# A helical minibinder on the extracellular domain of a PknH-like protein

The surface covered here is a patch of strands and loops where exposed aromatic and aliphatic side chains lie among acidic ones. It belongs to the PknH-like extracellular domain-containing protein from Nocardioides, and the binder laid across it is a helical minibinder of 79 residues. Every structure described below, and every change in binding, is the output of a predictive model; none has been measured.

Target sequence: MVLVAGITACRGEGPAEEPVATDPLTASVDDPTSAAAATVDPASAIPDDFPLAADWPPRPGEPGYLGLQGPDRELPAIDHQPCDVVAADPAFRDRRRADWGDVEDDRSRQLTVYRSEQDAEEALQAIIEVYRHCPERFDGPSWVGYVLQQTSYGDASWSVTATETFDGYRTSYLGVRHLVRVGQAVLVTVDHNEGGFGPPGSLEENVARPVAEARDVIDAMCVFSTTGC

Starting binder sequence: MKDKDVEYIKKVFEEAVNAPPENTIEYYAKLFRQYKKIKEKFKKEDVIKVILELYEIAKKKNPDVADKMLRVFLIEFGE

Modelled complex:
Amino acid sequence: MVLVAGITACRGEGPAEEPVATDPLTASVDDPTSAAAATVDPASAIPDDFPLAADWPPRPGEPGYLGLQGPDRELPAIDHQPCDVVAADPAFRDRRRADWGDVEDDRSRQLTVYRSEQDAEEALQAIIEVYRHCPERFDGPSWVGYVLQQTSYGDASWSVTATETFDGYRTSYLGVRHLVRVGQAVLVTVDHNEGGFGPPGSLEENVARPVAEARDVIDAMCVFSTTGC
Amino acid sequence: MKDKDVEYIKKVFEEAVNAPPENTIEYYAKLFRQYKKIKEKFKKEDVIKVILELYEIAKKKNPDVADKMLRVFLIEFGE
């Protein structure tokens, strides 16, 4: 099953003109680079108003609702060691995490801004490699199978879908991770839910929902790209 | 422990106790995962108190499920 929803790259910047660094009035004419688009410096920290928790459903006061936590820098980093192999993580400039949860759904988003696009690429690939080499995990009566698929969000992205068999019985457990790079930043989404009970097609919809909900977050990541997306 | 937190633990437990017979393994697996989350978030002694109270209630309604719940609890918290 292919879980890719095509999301157009982050071209959500306003109609701001690109400044051209020309020599005004005196020597502006001779540089053959006049057709080159200006670049912008990517943000080196996550803006205070970055919408990391955008579009998560409101669940006020219901039994079993644990609430929204973050976005902040205090929450622990999201773990990527399905077979007890820790993914290498390059040094980074900034990281924030937000969690949202109740007994049925558990959602996390982590945004990390690396020192360079190359470091962000390495971070993404390190996570992919631990899942590529871990098609399954056993924990007592629980078996979890992982499926890694390339997707089409941001500059590069992959999904990891986790399903469970418990004591020989397929359960409604669904884990979905999405890993999205835009420029120097990597977004990790982690969704765990029990939503396997529903009409036909519910599994496919539940797999797609986390990244669809994160569309505004991915669009906002354009600030971490030298091209603005 | 806040009343909200007790209600969270209670709902986890009640979903397993009240599971339809054809889905008992489903909710047992869910309970296994949920106890790991509860252990990370709350103090062990507070959780033990709540779980034992709920276990006594559950024995009356569905003793087989209640016994399984206690086994999973001991695995996650008795170590």
């Amino acid at each position: 099953m292919v879980l890719v929803a095509g999301i157009t790259a982050c071209r959500g910047e306003g109609p701001a003109e690109e400044p051209v660094a020309t020599d005004p009035l005196t020597a502006s004419v001779d540089d053959p680079t006049s057709a080159a688009a200006a670049t912008v410096d990517p943000a080196s920290a996550i803006p205070d108003d970055f919408p990391l928790a955008a579009d998560w459903p409101p669940r006020p006061g219901e039994p079993g609702y644990l609430g929204l936590q973050g976005p902040d820098r205090e929450l622990p980093a999201i773990d990527h060691q399905p077979c007890d192999v820790v993914a290498a993580d390059p040094a980074f400039r900034d990281r924030r995490r937000a969690d949202w949860g109740d007994v049925e759904d558990d959602r996390s988003r982590q945004l990390t801004v690396y020192r360079s696009e190359q470091d962000a690429e390495e971070a993404l690939q390190a996570i992919i490699e631990v899942y590529r080499h871990c098609p399954e995990r056993f924990d007592g009566p629980s078996w979890v199978g992982y499926v890694l698929q390339q997707t089409s969000y941001g500059d590069a992205s992959w999904s990891v879908t986790a399903t469970e068999t418990f004591d020989g019985y397929r359960t409604s457990y669904l884990g979905v991770r999405h890993l999205v790079r835009v420029g120097q930043a990597v977004l990790v989404t982690v969704d765990h839910n029990e939503g396997g009970f529903g009409p036909p097609g519910s599994l496919e919809e539940n797999v797609a929902r986390p990244v669809a909900e994160a569309r505004d977050v991915i669009d906002a990541m354009c600030v971490f790209s030298t091209t603005g997306c | 422990m806040k009343d909200k937190d007790v209600e969270y633990i209670k709902k986890v437990f009640e979903e397993a106790v009240n599971a339809p017979p054809e889905n008992t393994i489903e909710y047992y697996a869910k309970l296994f995962r949920q106890y790991k989350k509860i252990k990370e978030k709350f103090k062990k002694e507070d959780v033990i108190k709540v779980i034992l109270e709920l276990y006594e209630i559950a024995k009356k309604k569905n003793p087989d499920v209640a016994d399984k719940m206690l086994r999973v609890f001991l695995i996650e918290f008795g170590e």

On the target, Phe166 forms the greasy center of the patch, with Pro141, Tyr169 and Val103 nearby. Glu104, Asp139, Glu164 and Glu194 supply negative charge. In the starting binder, helix 2 does most of the work: Ile25, Tyr28, Ala29 and Phe32 pack against Phe166, while Lys30, Arg33 and Lys36 form salt bridges with the acidic residues. Glu26 hydrogen-bonds to Ser172. Helix 1 adds Tyr8 against Gly64 and Lys11 against Val103. Each variant below is compared with the reference, meaning the best design so far, which at first is this starting binder.

1. The first variant carries Lys30→Asp + Lys36→Asn, both on helix 2. Here is the call for the pair: predicted binding is down, and the reference stands. In the reference, Lys30 pairs with target Glu104 and Lys36 with target Asp139. The model offers no trustworthy placement for the variant, so its new contacts cannot be read. A likely reason is charge: Asp30 would bring a negative group toward Glu104, and Asn36 cannot form a salt bridge.

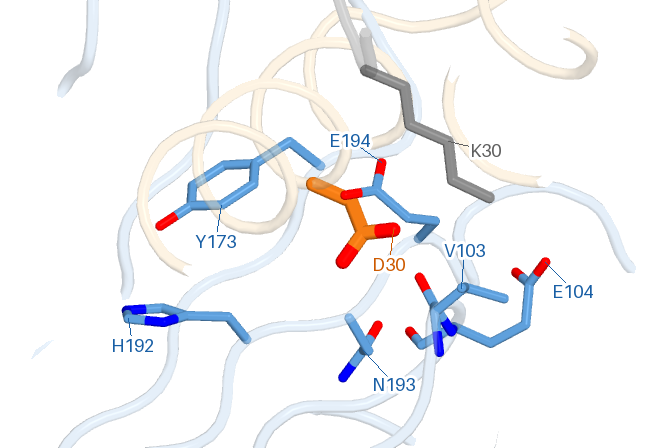
Binder mutation Lys30→Asp, laid onto the earlier design's pose, near target Val103, Glu104 and Glu194; the old side chain is gray, the new one orange and the target's residues blue. In every panel, a dashed line is a polar contact in that particular model; some don't hold up in repeat predictions, and the text doesn't count them.

2. The next variant combines Tyr8→Ile on helix 1 with Phe32→Val on helix 2. Modeling suggests that, upon Tyr8→Ile + Phe32→Val, the binder roughly retains its affinity for the target; the reference is kept. Tyr8 packs on target Gly64, whereas Ile8 packs on Val103 after the pose shifts. Val32 still rests on Phe166, as Phe32 does. Both replacements remain hydrophobic, which may be why little changes overall.

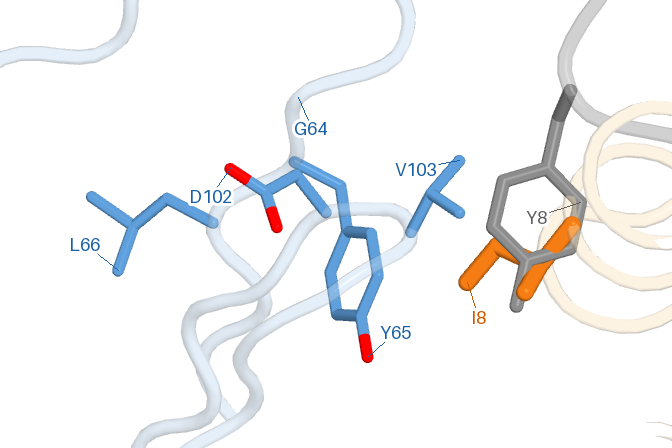
Binder mutation Tyr8→Ile beside target Gly64, Tyr65, Leu66 and Val103.

3. Ala29→Gln + Lys41→Leu alters two helix 2 positions, one at the interface and one without a steady target contact. Engineered into the reference, the pair is predicted to loosen binding to the target, and it is not carried forward. Ala29 sits against target Phe166. With the variant, the modeled interface is too uncertain to show where Gln29 or Leu41 goes. Gln is larger and more polar than Ala, a plausible handicap beside an aromatic ring, though Leu41 may also contribute.

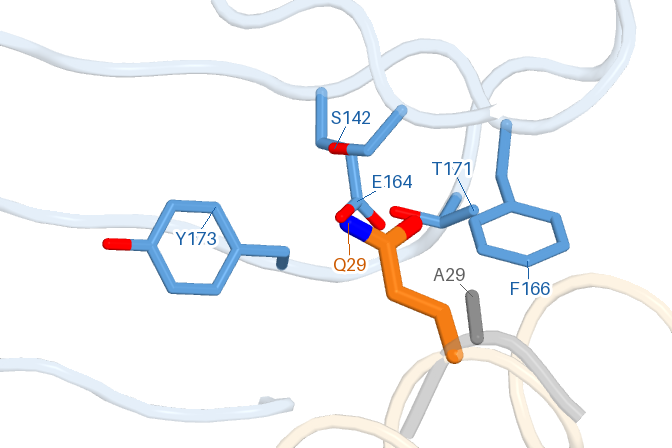
Binder mutation Ala29→Gln, laid onto the earlier design's pose, near target Glu164, Phe166 and Thr171.

4. Ala29→His + Lys30→Gln changes two neighbors on helix 2. It seems that this pair, when placed in the reference, is unfavorable to predicted binding, so the reference remains. Ala29 packs on target Phe166 and Lys30 forms a salt bridge with Glu104; neither replacement can be placed reliably. The result is consistent with His29 being bulkier than Ala and Gln30 lacking the lysine's charge, but the two effects cannot be separated.

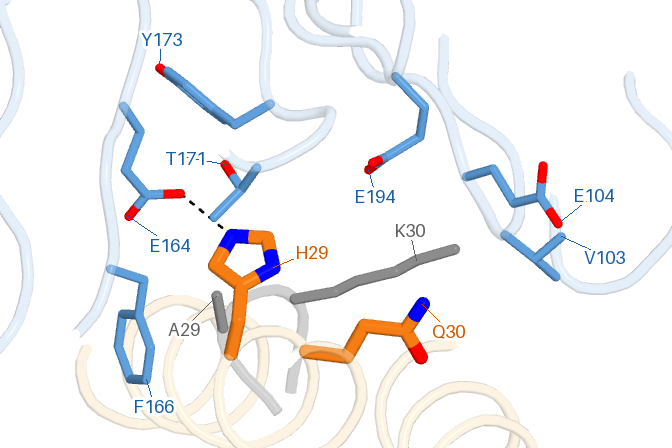
Binder mutations Ala29→His and Lys30→Gln near target Glu104, Phe166 and Glu194.

5. Lys4→Ile + Val72→Ile places one mutation on helix 1 and one on helix 4, at positions with no steady target contact in the reference. Provided both are present, the binder's hold on the target is expected to tighten, and this variant becomes the reference. Ile4 now packs on target Tyr65, while Ile72 still makes no steady contact. The pose shifts: Tyr8 leaves Gly64 but packs on and hydrogen-bonds to Glu104, and Arg33 packs on Glu194. A hydrophobic side chain at position 4 plausibly suits Tyr65 better than a charged one, although Ile72 is not ruled out as a contributor.

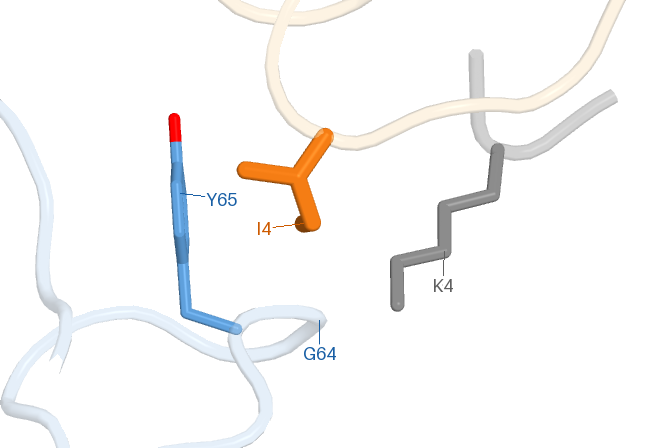
Binder mutation Lys4→Ile beside target Gly64 and Tyr65, with the old binder laid onto the new pose.

6. Asp5→Tyr + Glu26→Asp pairs a helix 1 mutation with one on helix 2. Here is the call for it: predicted binding is up, and both mutations are carried forward. Asp5 touches nothing steadily, whereas Tyr5 packs on target Val103. Asp26 keeps Glu26's hydrogen bonds to Ser172, both to its side chain and to its backbone, as well as the packing on Thr171. Ala29 also gains contact with Thr171, and Gln34 hydrogen-bonds to the backbone of Val103. The added nonpolar contact from Tyr5 may help, but no variant tests it alone.

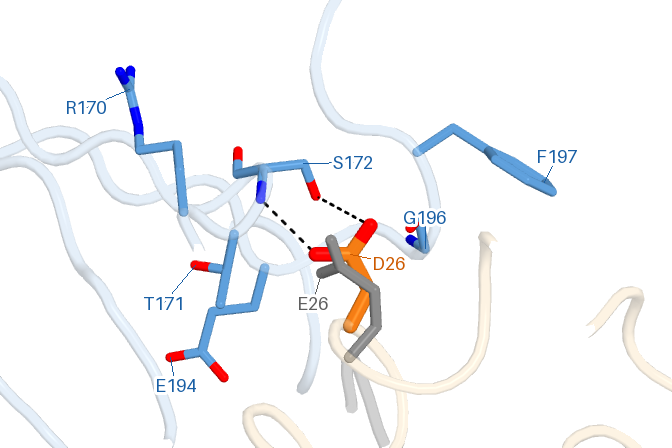
Binder mutation Glu26→Asp near target Thr171, Ser172 and Glu194.

7. Asn23→Trp + Asp26→His modifies the start of helix 2. Modeling suggests that, upon this change, the binder loses much of its affinity for the target; the reference is unchanged. Trp23, like Asn23, finds no steady contact. His26 packs on target Thr171 and Phe197 but gives up both hydrogen bonds to Ser172. Lys37 gains a salt bridge with Asp106 and a hydrogen bond to the backbone of Val103, evidently without compensating. Losing the Ser172 bonds is the clearest candidate cause.

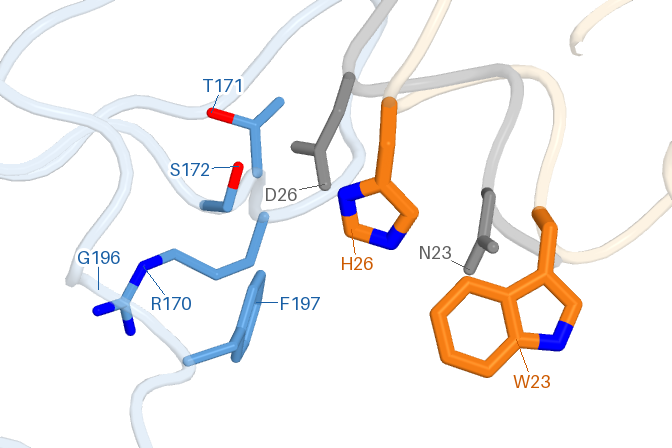
Binder mutations Asp26→His and Asn23→Trp near target Thr171, Ser172 and Phe197.

8. Asp26→Gly + Lys68→Glu joins a helix 2 mutation to one on helix 4. Engineered into the reference, the pair is predicted to loosen binding to the target, and the reference stays. Asp26 holds target Ser172 and Thr171, while Gly26 has no side chain to reach either. At position 68, a salt bridge with Asp167 is replaced by two negative charges facing each other. New contacts from Ile4 to Tyr65 and Lys37 to Asp106 do not offset the change. Either mutation could plausibly do harm.

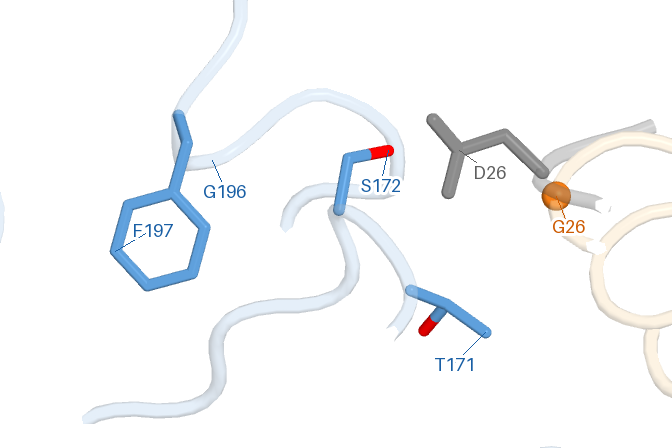
Binder mutation Asp26→Gly near target Thr171, Ser172 and Phe197.

9. Tyr28→Phe + Phe32→Tyr moves a hydroxyl from one helix 2 aromatic to another. It seems that the exchange, when placed in the reference, is strongly unfavorable to predicted binding, and it is dropped. Phe28 still packs on target Phe166, as Tyr28 does. Tyr32 gains a hydrogen bond to Asp139 and keeps Pro141 and Phe166, but loses its packing on Ser142. These modest differences do not account for so large a drop.

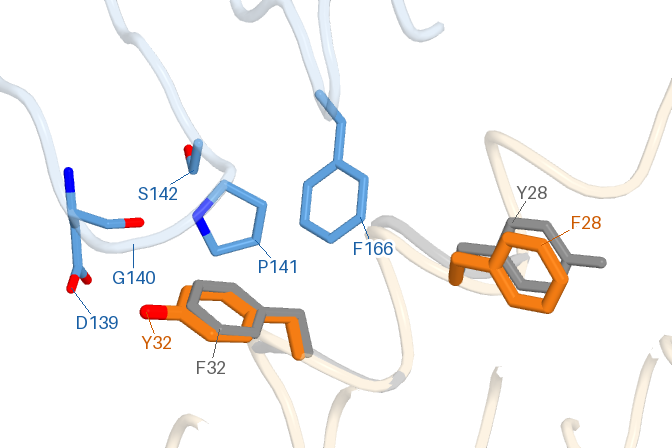
Binder mutations Phe32→Tyr and Tyr28→Phe around target Asp139, Pro141 and Phe166.

10. Lys30→Phe + Phe32→Met again alters the middle of helix 2. Provided both mutations are present, the binder's hold on the target is expected to loosen greatly, leaving the reference in place. Phe30 packs on target Glu104 and Glu194, where Lys30 packs on Glu194 alone. Phe32 spans Asp139, Pro141, Ser142 and Phe166, yet Met32 only grazes Pro141. The pose shifts, and Arg33 and Ile75 lose packing on Glu194 and Pro141. An uncharged ring among acids and a lost aromatic at position 32 may both matter.

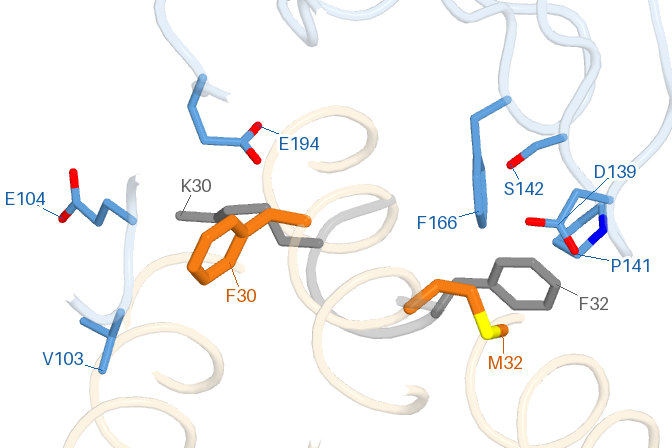
Binder mutations Lys30→Phe and Phe32→Met near target Glu104, Pro141, Phe166 and Glu194.

11. Tyr28→Ile + Ala29→Asn changes adjacent helix 2 residues facing Phe166. Here is the call: predicted binding is sharply down, and the reference holds its place. Ile28 loses the contact Tyr28 makes with target Phe166. Asn29 keeps Phe166 but not Thr171. As the pose shifts, Phe32 also loses Asp139, Pro141 and Ser142, while Asp26 comes near the like-charged Glu194. Losing an aromatic ring opposite Phe166 probably contributes, alongside the more polar Asn29.

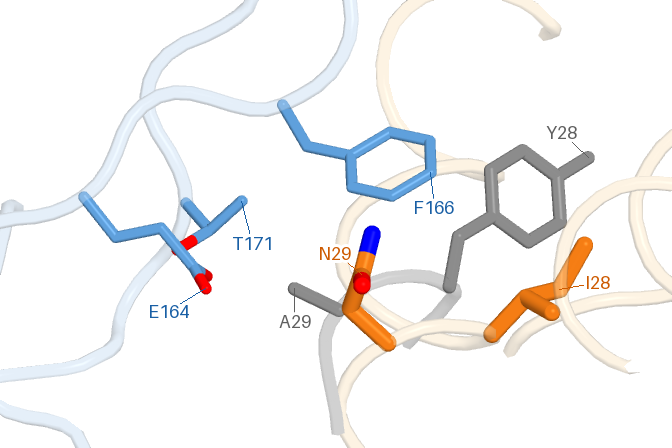
Binder mutations Ala29→Asn and Tyr28→Ile near target Glu164, Phe166 and Thr171.

12. Ala29→Val + Lys30→Asn returns to the neighboring pair on helix 2. Modeling suggests that, upon this double mutation, the binder loses much of its affinity for the target, so neither change is retained. In the reference, Ala29 packs on target Phe166 and Thr171, and Lys30 on Glu194. The variant's interface is not modeled with enough confidence to trace replacements for those contacts. Val29 is hydrophobic but larger than Ala, so crowding is possible; Asn30 also removes a positive charge.

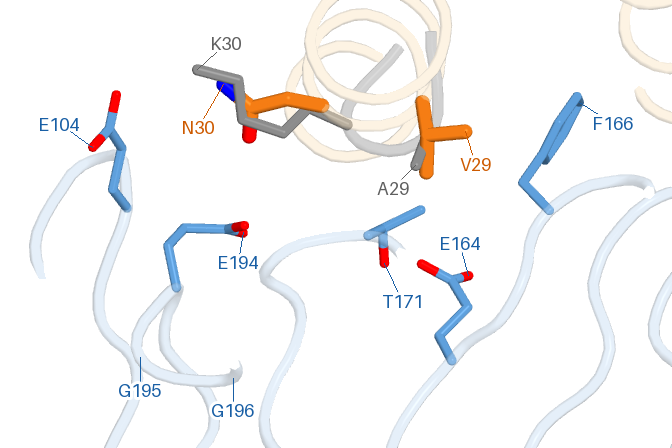
Binder mutations Ala29→Val and Lys30→Asn near target Glu104, Phe166, Thr171 and Glu194.

13. Ile4→Tyr + Tyr8→Arg rebuilds two helix 1 contacts. Engineered into the reference, the pair is predicted to loosen binding to the target severely, and it goes no further. Tyr4 packs on target Pro63, Gly64 and Tyr65, replacing Ile4's contacts with Gly64 and Leu66. Arg8 forms a salt bridge with Asp106 and hydrogen-bonds to the backbone of Asp102, but Tyr8's contacts with Val103 and Glu104 vanish. Tyr5 also leaves Val103. The loss of nonpolar packing around Val103 may outweigh the new polar contacts.

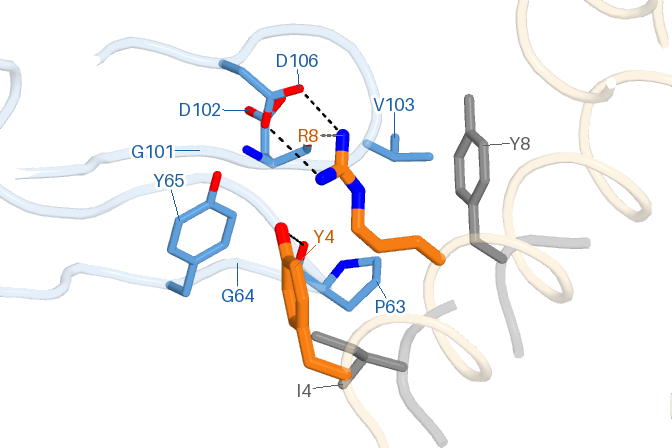
Binder mutations Ile4→Tyr and Tyr8→Arg near target Gly64, Tyr65, Val103 and Asp106.

14. Ile25→Leu + Tyr28→Trp keeps two helix 2 positions hydrophobic while changing their shapes. It seems that this variant, when placed in the reference, is highly unfavorable to predicted binding; the reference persists. Leu25 retains target Tyr169 but loses Phe166, and Trp28 has only marginal contact with Phe166. Phe32 gives up Asp139 and Ser142, and Arg33 its packing on Glu194. The larger Trp may fit poorly here, though Leu25 changes the same region.

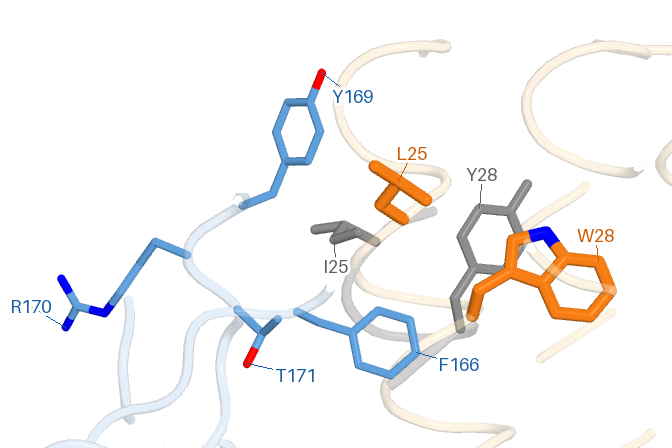
Binder mutations Ile25→Leu and Tyr28→Trp near target Phe166, Tyr169 and Thr171.

15. Gln34→Ala + Glu40→Lys alters two more helix 2 positions. Provided the pair is present, the binder's hold on the target is expected to tighten, and the variant becomes the reference. Gln34 hydrogen-bonds to the backbone of target Val103, a contact Ala34 cannot make. Neither Glu40 nor Lys40 touches the target steadily, and Arg33 loses packing on Glu194. The contacts therefore do not explain the gain; they show only that the Gln34 hydrogen bond is dispensable in this combination.

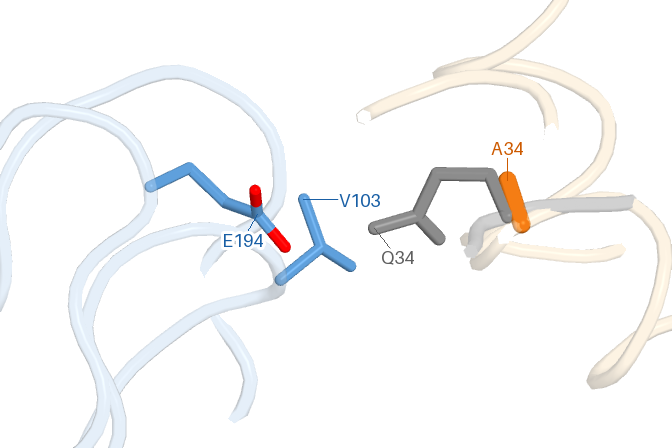
Binder mutation Gln34→Ala near target Val103 and Glu194.

16. Phe32→Tyr + Phe73→Met combines a helix 2 interface mutation with one on helix 4. Here is the call for the pair: predicted binding is sharply down, and the reference is retained. Tyr32 packs on target Asp139, Pro141 and Phe166 and hydrogen-bonds to the backbone of Asp139, but loses Ser142. Neither Phe73 nor Met73 makes steady contact. The added polarity at position 32 may be poorly suited to this site, as the earlier variant with Tyr32 also hints, but both trials include a second mutation.

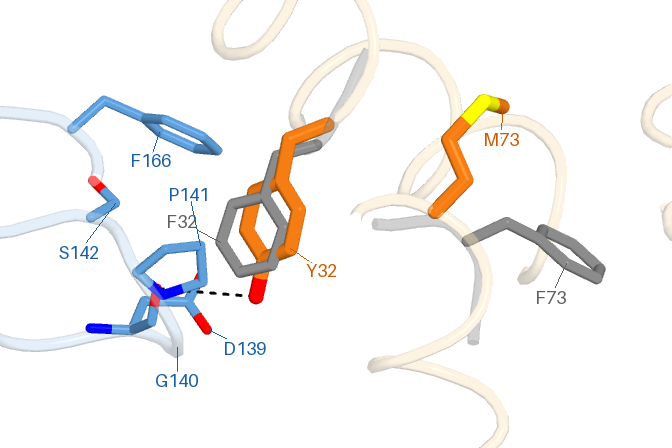
Binder mutations Phe32→Tyr and Phe73→Met near target Asp139, Pro141, Ser142 and Phe166.

The overall best is the variant with Gln34→Ala + Glu40→Lys, which also carries Lys4→Ile, Val72→Ile, Asp5→Tyr and Glu26→Asp. Its predicted binding is far better than the starting binder's, and its modeled interface is confident.

Final binder sequence: MKDIYVEYIKKVFEEAVNAPPENTIDYYAKLFRAYKKIKKKFKKEDVIKVILELYEIAKKKNPDVADKMLRIFLIEFGE

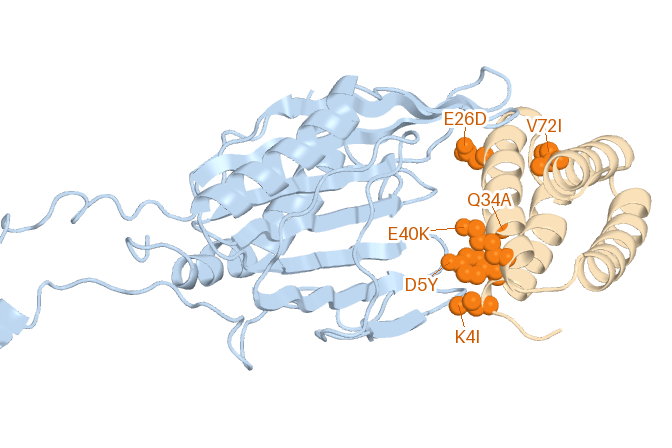
The whole final complex, with the target in pale blue, the binder in pale orange and the side chains that differ from the start shown as orange spheres.

What this target wants, so far as the predictions show, is a hydrophobic helix face bordered by well-placed charge. Around target Phe166, they favor Ile25, aromatic Tyr28, small Ala29 and Phe32. Every larger residue tried at position 29 appears in a losing pair, as does every replacement at 28. Position 32 is less clear-cut: Val, paired with Ile8, is roughly neutral in the starting binder, while Met and Tyr accompany large losses later.

Facing the target's acidic residues, the predictions favor keeping Lys30, Arg33, Lys36 and Lys68. All replacements tried at 30, 36 and 68 fall in weaker variants, though always with a partner mutation; Arg33 is never tested. At position 26, a short acidic side chain that hydrogen-bonds to Ser172 looks preferable to His or Gly.

On helix 1, Ile4 and Tyr5 appear in improved variants and offer nonpolar contact near Gly64, Leu66 and Val103. Tyr8 adds packing and a hydrogen bond to Glu104; Ile is tolerated there in the starting context, whereas Arg joins a losing pair. The main things to avoid are negative charge facing the acidic residues, bulk at position 29 and the loss of Asp26's hydrogen bonds. A hydrogen bond is not valuable merely because it exists, as position 34 shows. Because the mutations came in pairs, these remain preferences to test singly, not settled rules.